Biochemist: The target is an acylphosphatase from Alphaproteobacteria: MFKINIYGKVQGVSYRAWFKKTAELMDIRGCVYNNDDGSVEALVNCNKEELIKLIGLCHQGSKLSEVNRVEYYLLSDIPLIKNQKGFIIKY

The starting nanobody is: QVQLQESGGGLVQPGGSLRLSCAASGTNFYSLLMGWYRQAPGKERELVASILSDGTATYAESVEGRFTISRDNVKNTLYLQMNSLKPEDTAMYYCRDLLYGSWGQGTQVTVSS

Predicted complex (target, then binder):
């Protein structure tokens, strides 16, 4: 399980909707949400190969987004998304 | 930011080998997440191999067992060893820094009899 942090012009530009659709196409479970610092954060249940493909796509993002950097972190088991069905946007 | 320069491409016969290099320069070249991509004519750029900061490598199924990614953190250089090359491996090959999303200029690999 991984956390992804996306920095740049990524809020108010349909980035979370783009992320949700992208994750669904890859059959990745989890969630995505806006952080108070202006970044987007996602929690993803995937393997390392899937993670790397997803990070590469995050740099493209939605049409109006401008991504400056993407960081990832390995997480221990987090109960919140352990049984998550599909991929959701959290508000 | 990171500047990336690929080298080592060329023309090779089927079954042959090439070793690609990607020299990285810039500040903060630490355990960068890096990958090799390729783009054949008329196709989209595709991920071929990647290497995580802990040294774990991942490969596209089409190249697994034939290609090996590695890096030298002292020389700040990413490598792709390509063995048992096939005509379908013909493409422009790019290295990429996945922290900032930077691309190299590319190096051409052509596999023909």
């Amino acid at each position: 399980m991984f956390k992804i942090n996306i920095y740049g012009k990524v809020q108010g530009v349909s980035y979370r909707a783009w992320f949700k659709k992208t994750a669904e196409l890859m059959d990745i479970r989890g969630c995505v949400y806006n952080n108070d610092d202006g970044s987007v954060e996602a929690l993803v249940n995937c393997n390392k190969e899937e993670l790397i493909k997803l990070i590469g796509l995050c740099h493209q993002g939605s049409k109006l987004s401008e991504v400056n950097r993407v960081e990832y972190y390995l997480l221990s088991d987090i109960p919140l998304i352990k049984n998550q069905k599909g991929f959701i946007i959290k508000y | 930011q990171v500047q990336l320069q690929e080298s080592g491409g060329g023309l090779v016969q089927p079954g042959g080998s090439l070793r690609l290099s990607c020299a990285a320069s810039g500040t903060n070249f630490y355990s960068l997440l890096m990958g090799w991509y390729r783009q054949a004519p008329g196709k989209e750029r595709e991920l071929v191999a990647s290497i995580l900061s802990d040294g774990t490598a991942t490969y596209a199924e089409s190249v697994e067992g034939r290609f090996t990614i590695s890096r030298d953190n002292v020389k700040n250089t990413l490598y792709l060893q390509m063995n048992s090359l096939k005509p379908e491996d013909t493409a422009m090959y790019y290295c990429r820094d996945l922290l900032y999303g930077s691309w190299g200029q590319g190096t051409q690999v052509t596999v023909s009899s």

Structural biologist: All structures and mutation effects here are computed predictions, with nothing measured.

Biochemist: Numbering each chain sequentially, what happens when the nanobody's CDR2 takes Ser50 to Leu and Thr58 to Asp?

Structural biologist: The pair is predicted to be very damaging. Originally, Ser50 rests against the target's helix at Ile52, while Thr58 grazes its Lys48 and Glu49. The mutant has no reliable placement on the target. Leucine might crowd the helix, or aspartate repel Glu49, but their effects can't be separated.

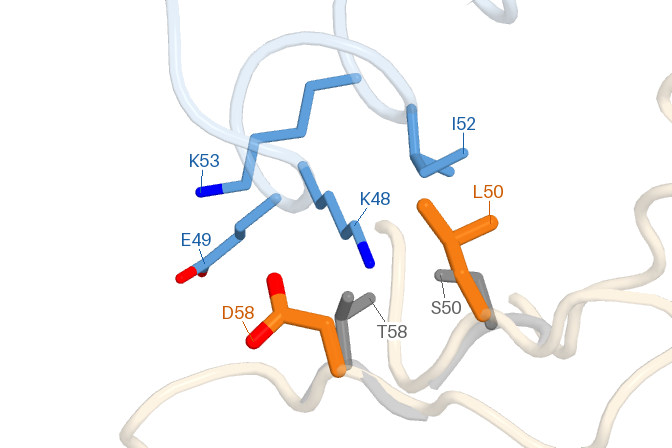
Ser50 to Leu and Thr58 to Asp overlaid on the earlier pose, with old side chains gray, new ones orange, and target Lys48, Glu49, Ile52 and Lys53 blue. Throughout, dashed lines are the polar contacts of just the one model drawn; the text counts only contacts that most of the models share.

Biochemist: What about Ser53 to Asp, also in CDR2?

Structural biologist: It comes out far behind the starting design in the prediction. Serine only brushes the target's Tyr72, and with aspartate the docking becomes uncertain. So faint a contact doesn't explain the drop.

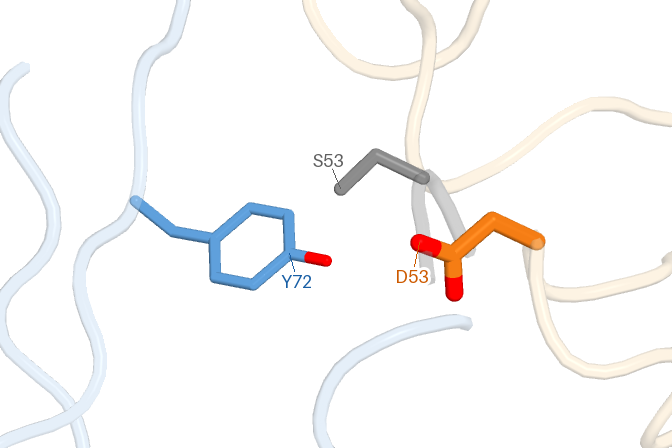
Ser53 to Asp beside target Tyr72.

Biochemist: And Leu33 to Met in CDR1?

Structural biologist: That is predicted to diminish binding sharply. Leu33 sits on a hydrophobic patch formed by the target's Ile52, Ile55 and Tyr72. Methionine is also hydrophobic, yet gives no dependable complex, which suggests that leucine's branched shape matters.

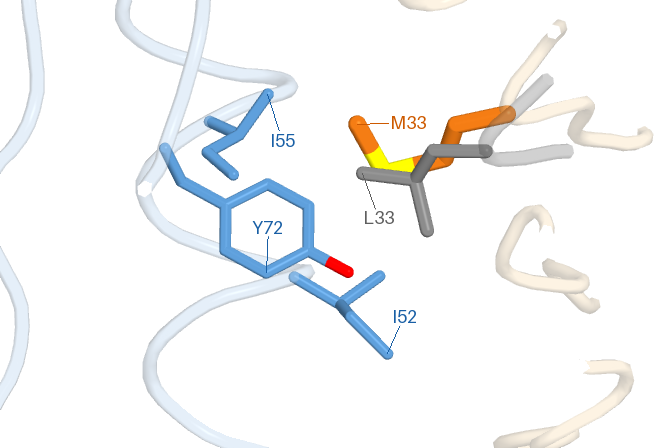
Leu33 to Met with target Ile52, Ile55 and Tyr72.

Biochemist: How does Tyr100 to Pro in CDR3 fare?

Structural biologist: It is predicted to be strongly deleterious. Tyr100 lies against Arg69 on a target strand, and with proline no clear arrangement emerges. Proline removes the aromatic ring and restricts the backbone, and either could matter.

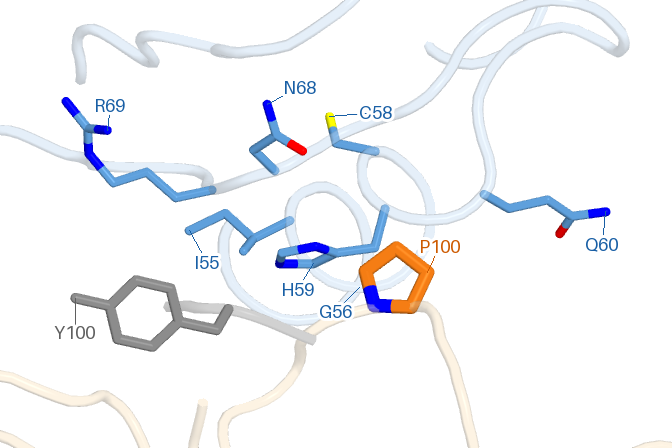
Tyr100 to Pro overlaid on the earlier pose, near target His59, Asn68 and Arg69.

Biochemist: Suppose CDR2 gets Ser50 to Phe together with Thr56 to His.

Structural biologist: The prediction puts that design well behind. Ser50 starts against the target's Ile52, and Thr56 just reaches its Lys48. Afterwards, the nanobody can't be placed with confidence. Both replacements add bulk near the helix, so crowding is plausible, though neither is tested alone.

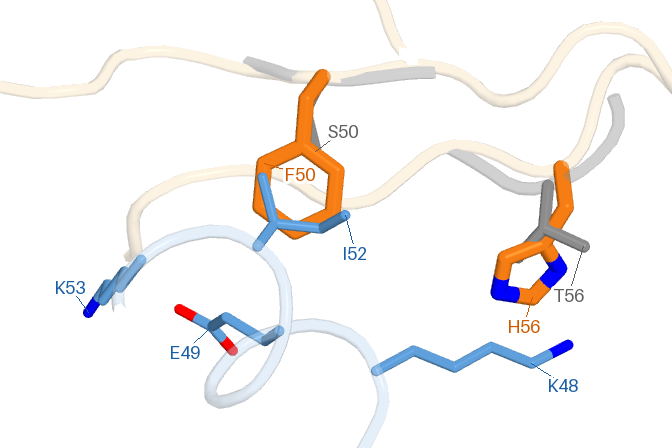
Ser50 to Phe and Thr56 to His overlaid on the earlier pose, with target Lys48, Glu49, Ile52 and Lys53.

Biochemist: What do Leu99 to Asp and Tyr100 to Asp do in CDR3?

Structural biologist: Together they are predicted to be highly damaging. Leu99 makes a backbone-to-backbone hydrogen bond with the target's Val70, and Tyr100 covers its Arg69. The mutant's position is uncertain. Aspartates could attract Arg69, but they offer little packing surface and may be repelled by the target's Glu71.

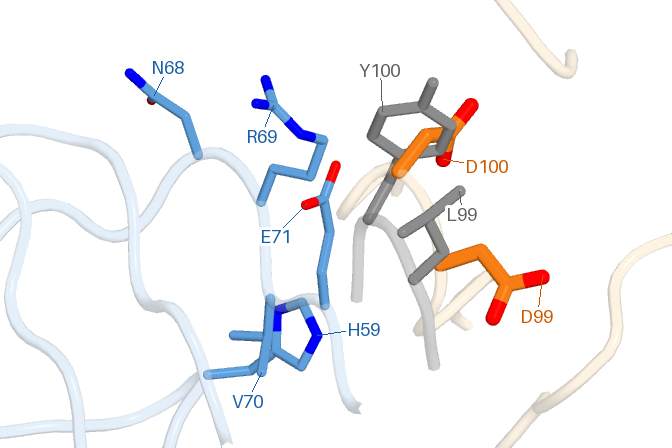
Leu99 to Asp and Tyr100 to Asp near target Arg69, Val70 and Glu71.

Biochemist: And Tyr100 to Arg?

Structural biologist: It falls far behind in the prediction, with no convincing complex. The ring that leans on the target's Arg69 gives way to a like charge. Repulsion could contribute, but losing tyrosine itself is common to every variant here.

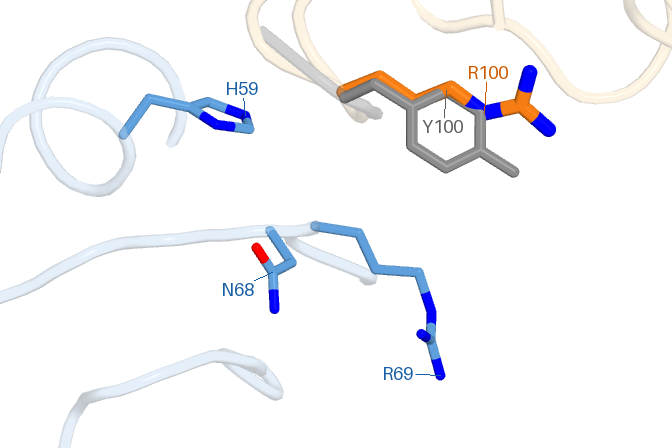
Tyr100 to Arg overlaid on the earlier pose, with target His59, Asn68 and Arg69.

Biochemist: What about Tyr100 to Phe?

Structural biologist: This is predicted to be severely deleterious too. Phenylalanine keeps a ring that could lie against the target's Arg69, yet the docking is unreliable. That points to tyrosine's hydroxyl, although the contacts reveal no role for it.

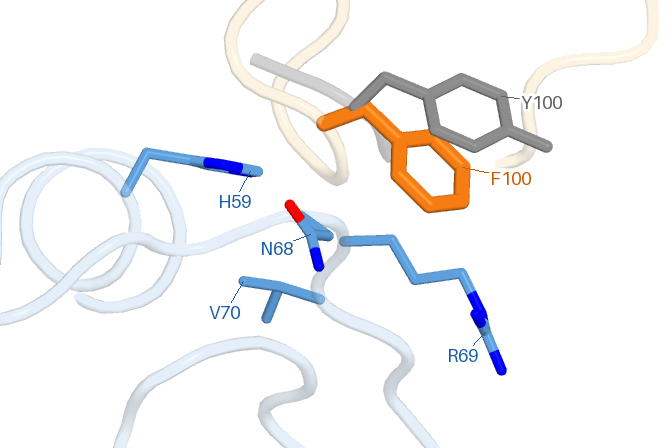
Tyr100 to Phe overlaid on the earlier pose, with target His59, Asn68, Arg69 and Val70.

Biochemist: Back in CDR2, how does Leu52 to Ile do?

Structural biologist: A large loss of binding is predicted. The nanobody's Leu52 nestles against the target's Lys48, Ile52 and Tyr72, whereas the mutant finds no trustworthy placement. Isoleucine branches closer to the backbone, so it may fit this spot poorly despite being the same size.

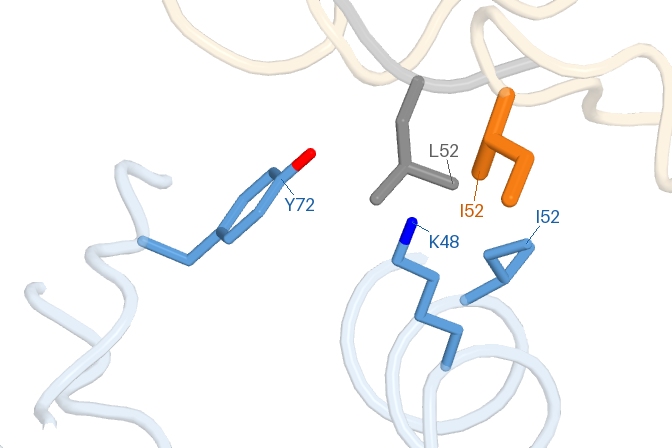
Nanobody Leu52 to Ile with target Lys48, Ile52 and Tyr72.

Biochemist: And Thr58 to Asn?

Structural biologist: It is predicted to be very damaging. Threonine only skims the target's Lys48 and Glu49, but with asparagine the whole arrangement is in doubt. Perhaps threonine's methyl group or branching helps, though such light contacts don't account for the result.

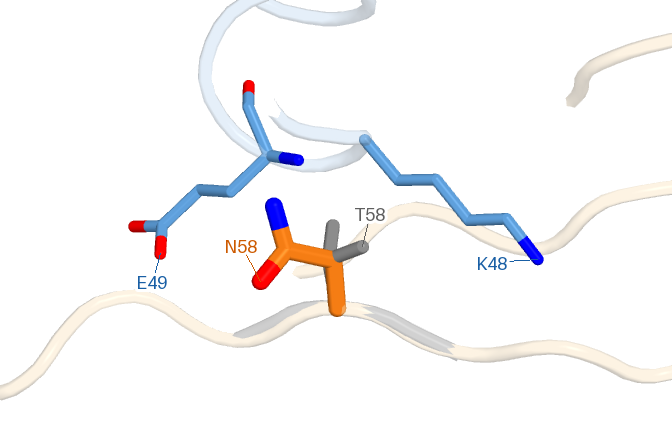
Thr58 to Asn overlaid on the earlier pose, with target Lys48 and Glu49.

Biochemist: What happens with Thr58 to Lys?

Structural biologist: That design also comes out far behind in the prediction, without a dependable position on the target. Lysine could pair with the target's Glu49, but Lys48 is adjacent. Like asparagine, it gives up threonine's branching near the backbone, which may matter more than charge.

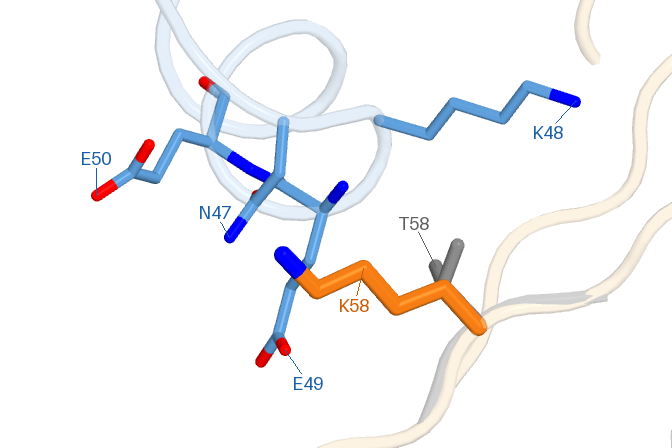
Thr58 to Lys overlaid on the earlier pose, with target Asn47, Lys48, Glu49 and Glu50.

Biochemist: What if Ser53 to Asp is combined with Leu99 to Tyr?

Structural biologist: The combination is predicted to be advantageous and becomes the running best. Asp53 hydrogen-bonds to the target's Tyr72, which serine hardly reaches. Tyr99 keeps leucine's backbone bond to the target's Val70, and adds packing and hydrogen bonds with its Arg69 and Glu71. Tyrosine suits those long, charged side chains by offering both a flat face and a polar tip.

Since Asp53 alone fares badly, adding Tyr99 is what turns that design around. Whether Tyr99 needs Asp53 is untested.

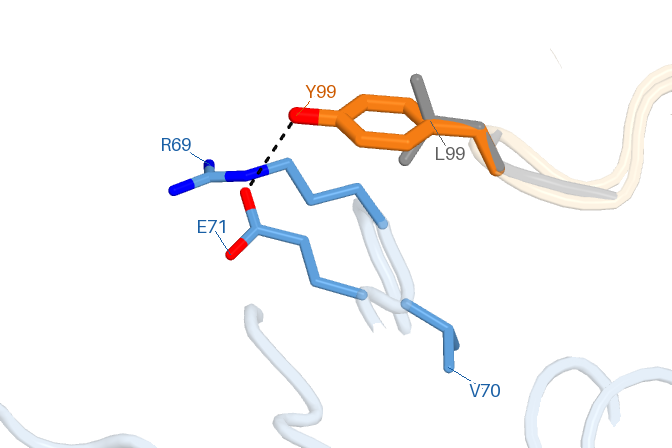
Leu99 to Tyr with target Arg69, Val70 and Glu71.

Biochemist: Building on that, what does Thr58 to Ile do?

Structural biologist: It is predicted to boost binding, so it is carried forward. In the previous running best, Thr58 presses against the target's Lys48. Ile58 instead rests on Glu49, while the nanobody's Ser50 eases off the target's Ile52. Isoleucine preserves threonine's branching and adds nonpolar surface, which probably suits the carbon stems of these charged residues.

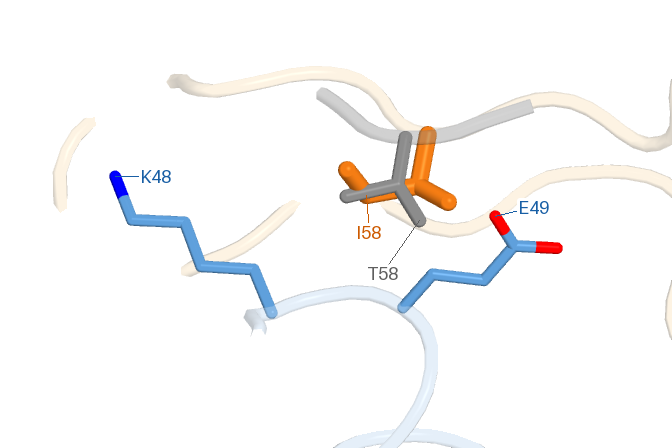
Thr58 to Ile with target Lys48 and Glu49.

Biochemist: How about Arg96 to Gln, at the base of CDR3?

Structural biologist: That is predicted to be deleterious, and arginine stays. Arg96 lies against the target's Gly56 and hydrogen-bonds to its backbone. Glutamine keeps no lasting contact with the target, probably because it is too short.

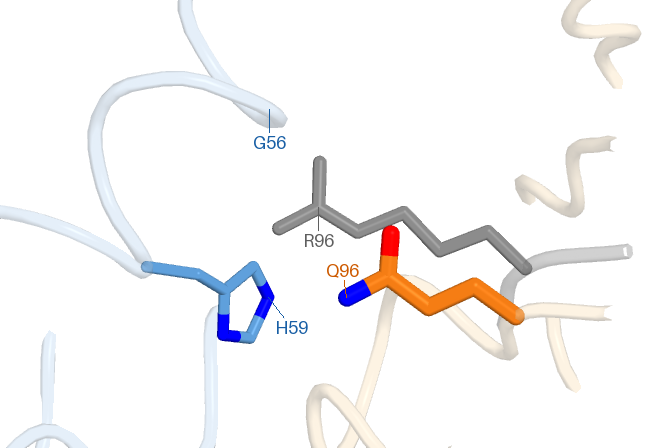
Arg96 to Gln with target Gly56 and His59.

Biochemist: And Asp53 to Glu?

Structural biologist: It is predicted to be neutral, so the running best keeps aspartate. The hydrogen bond to the target's Tyr72 dwindles to a glancing contact with the longer glutamate. That bond therefore seems dispensable in this design.

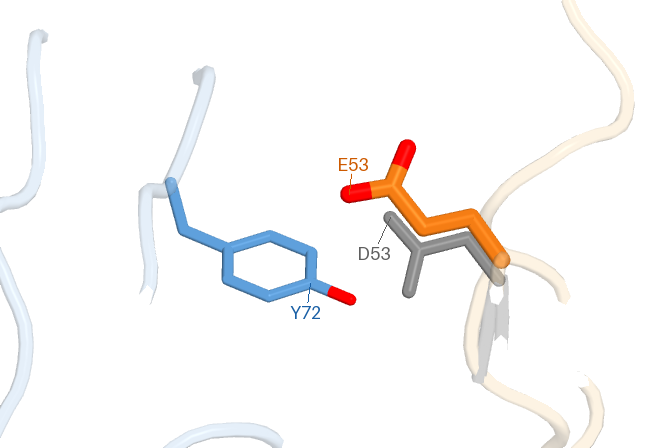
Asp53 to Glu beside target Tyr72.

Biochemist: What does Ser50 to Asn do?

Structural biologist: It comes out behind the running best in the prediction and is dropped. Serine now only grazes the target's Ile52, while asparagine packs against it. More contact needn't help, as a polar amide is probably a poor partner for that hydrophobic side chain, especially if space is tight.

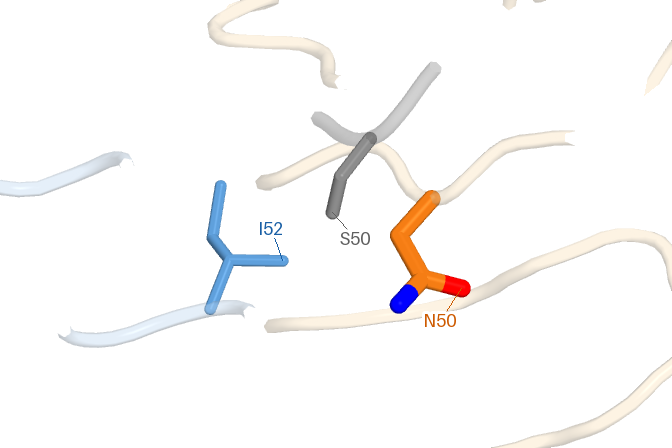
Ser50 to Asn beside target Ile52.

Biochemist: And Ser50 to Gly?

Structural biologist: Glycine is predicted to be beneficial and is kept. Like serine, it makes only faint contact with the target's Ile52, but its neighbors gain. Asp53 adds a backbone hydrogen bond to the target's Tyr72, and Thr56 settles against the target's Lys48. Removing the side chain may let CDR2 seat more snugly, which fits the poorer showing of every design with a larger residue here.

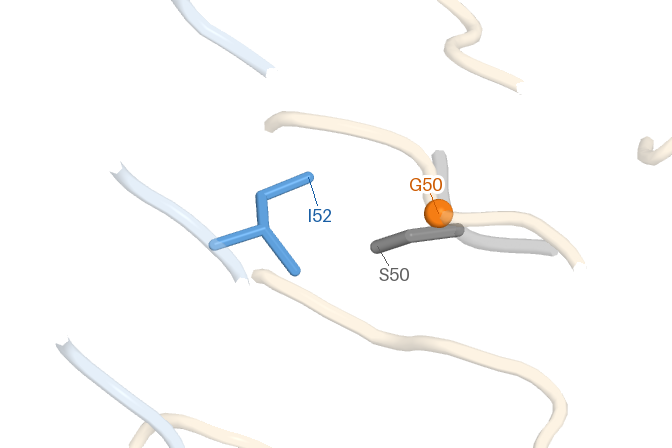
Ser50 to Gly beside target Ile52.

Biochemist: Which design is best overall?

Structural biologist: The one combining Ser50 to Gly, Ser53 to Asp, Thr58 to Ile and Leu99 to Tyr. It comes out far ahead of the start, with a confidently predicted interface.

Its sequence is: QVQLQESGGGLVQPGGSLRLSCAASGTNFYSLLMGWYRQAPGKERELVAGILDDGTAIYAESVEGRFTISRDNVKNTLYLQMNSLKPEDTAMYYCRDLYYGSWGQGTQVTVSS

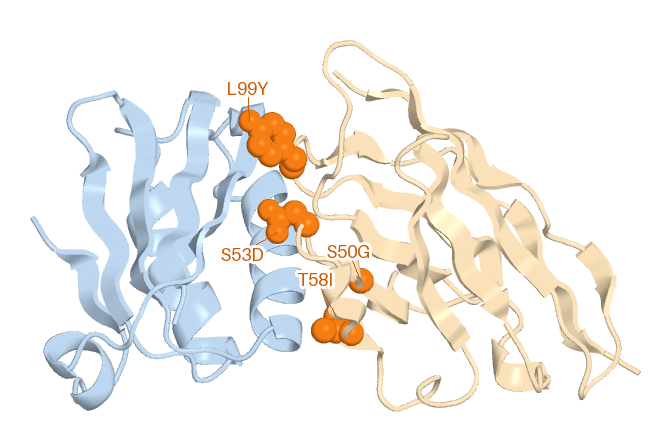
The final complex, with the target pale blue, the nanobody pale orange and the side chains that differ from the start as orange spheres.

Biochemist: So what does this target want from a binder?

Structural biologist: The predictions favor closely fitted hydrophobic side chains on the target's helix and adjoining Tyr72. The nanobody's Leu33 and Leu52 cover the patch around the target's Ile52 and Tyr72, and Ile58 ends up against the target's Lys48, Glu49 and Ile52. Framework Leu47 adds packing, while glycine is preferred at nanobody position 50.

Farther along the helix, they favor the long Arg96 reaching the target's Gly56, with the nanobody's Leu98 touching Ile55 and bonding through its backbone to His59. On the strand, they favor tyrosines at nanobody positions 99 and 100, both against the target's Arg69, with Tyr99 also engaging Val70 and Glu71. Position 53 accepts either acidic residue with Tyr99 present.

They disfavor bulk at nanobody position 50, asparagine or lysine at 58, and glutamine at 96. Even conservative replacements of Leu33, Leu52 and Tyr100 are best avoided, although these are tested only in the starting design, where every mutation except the pair containing Tyr99 unsettles the predicted complex.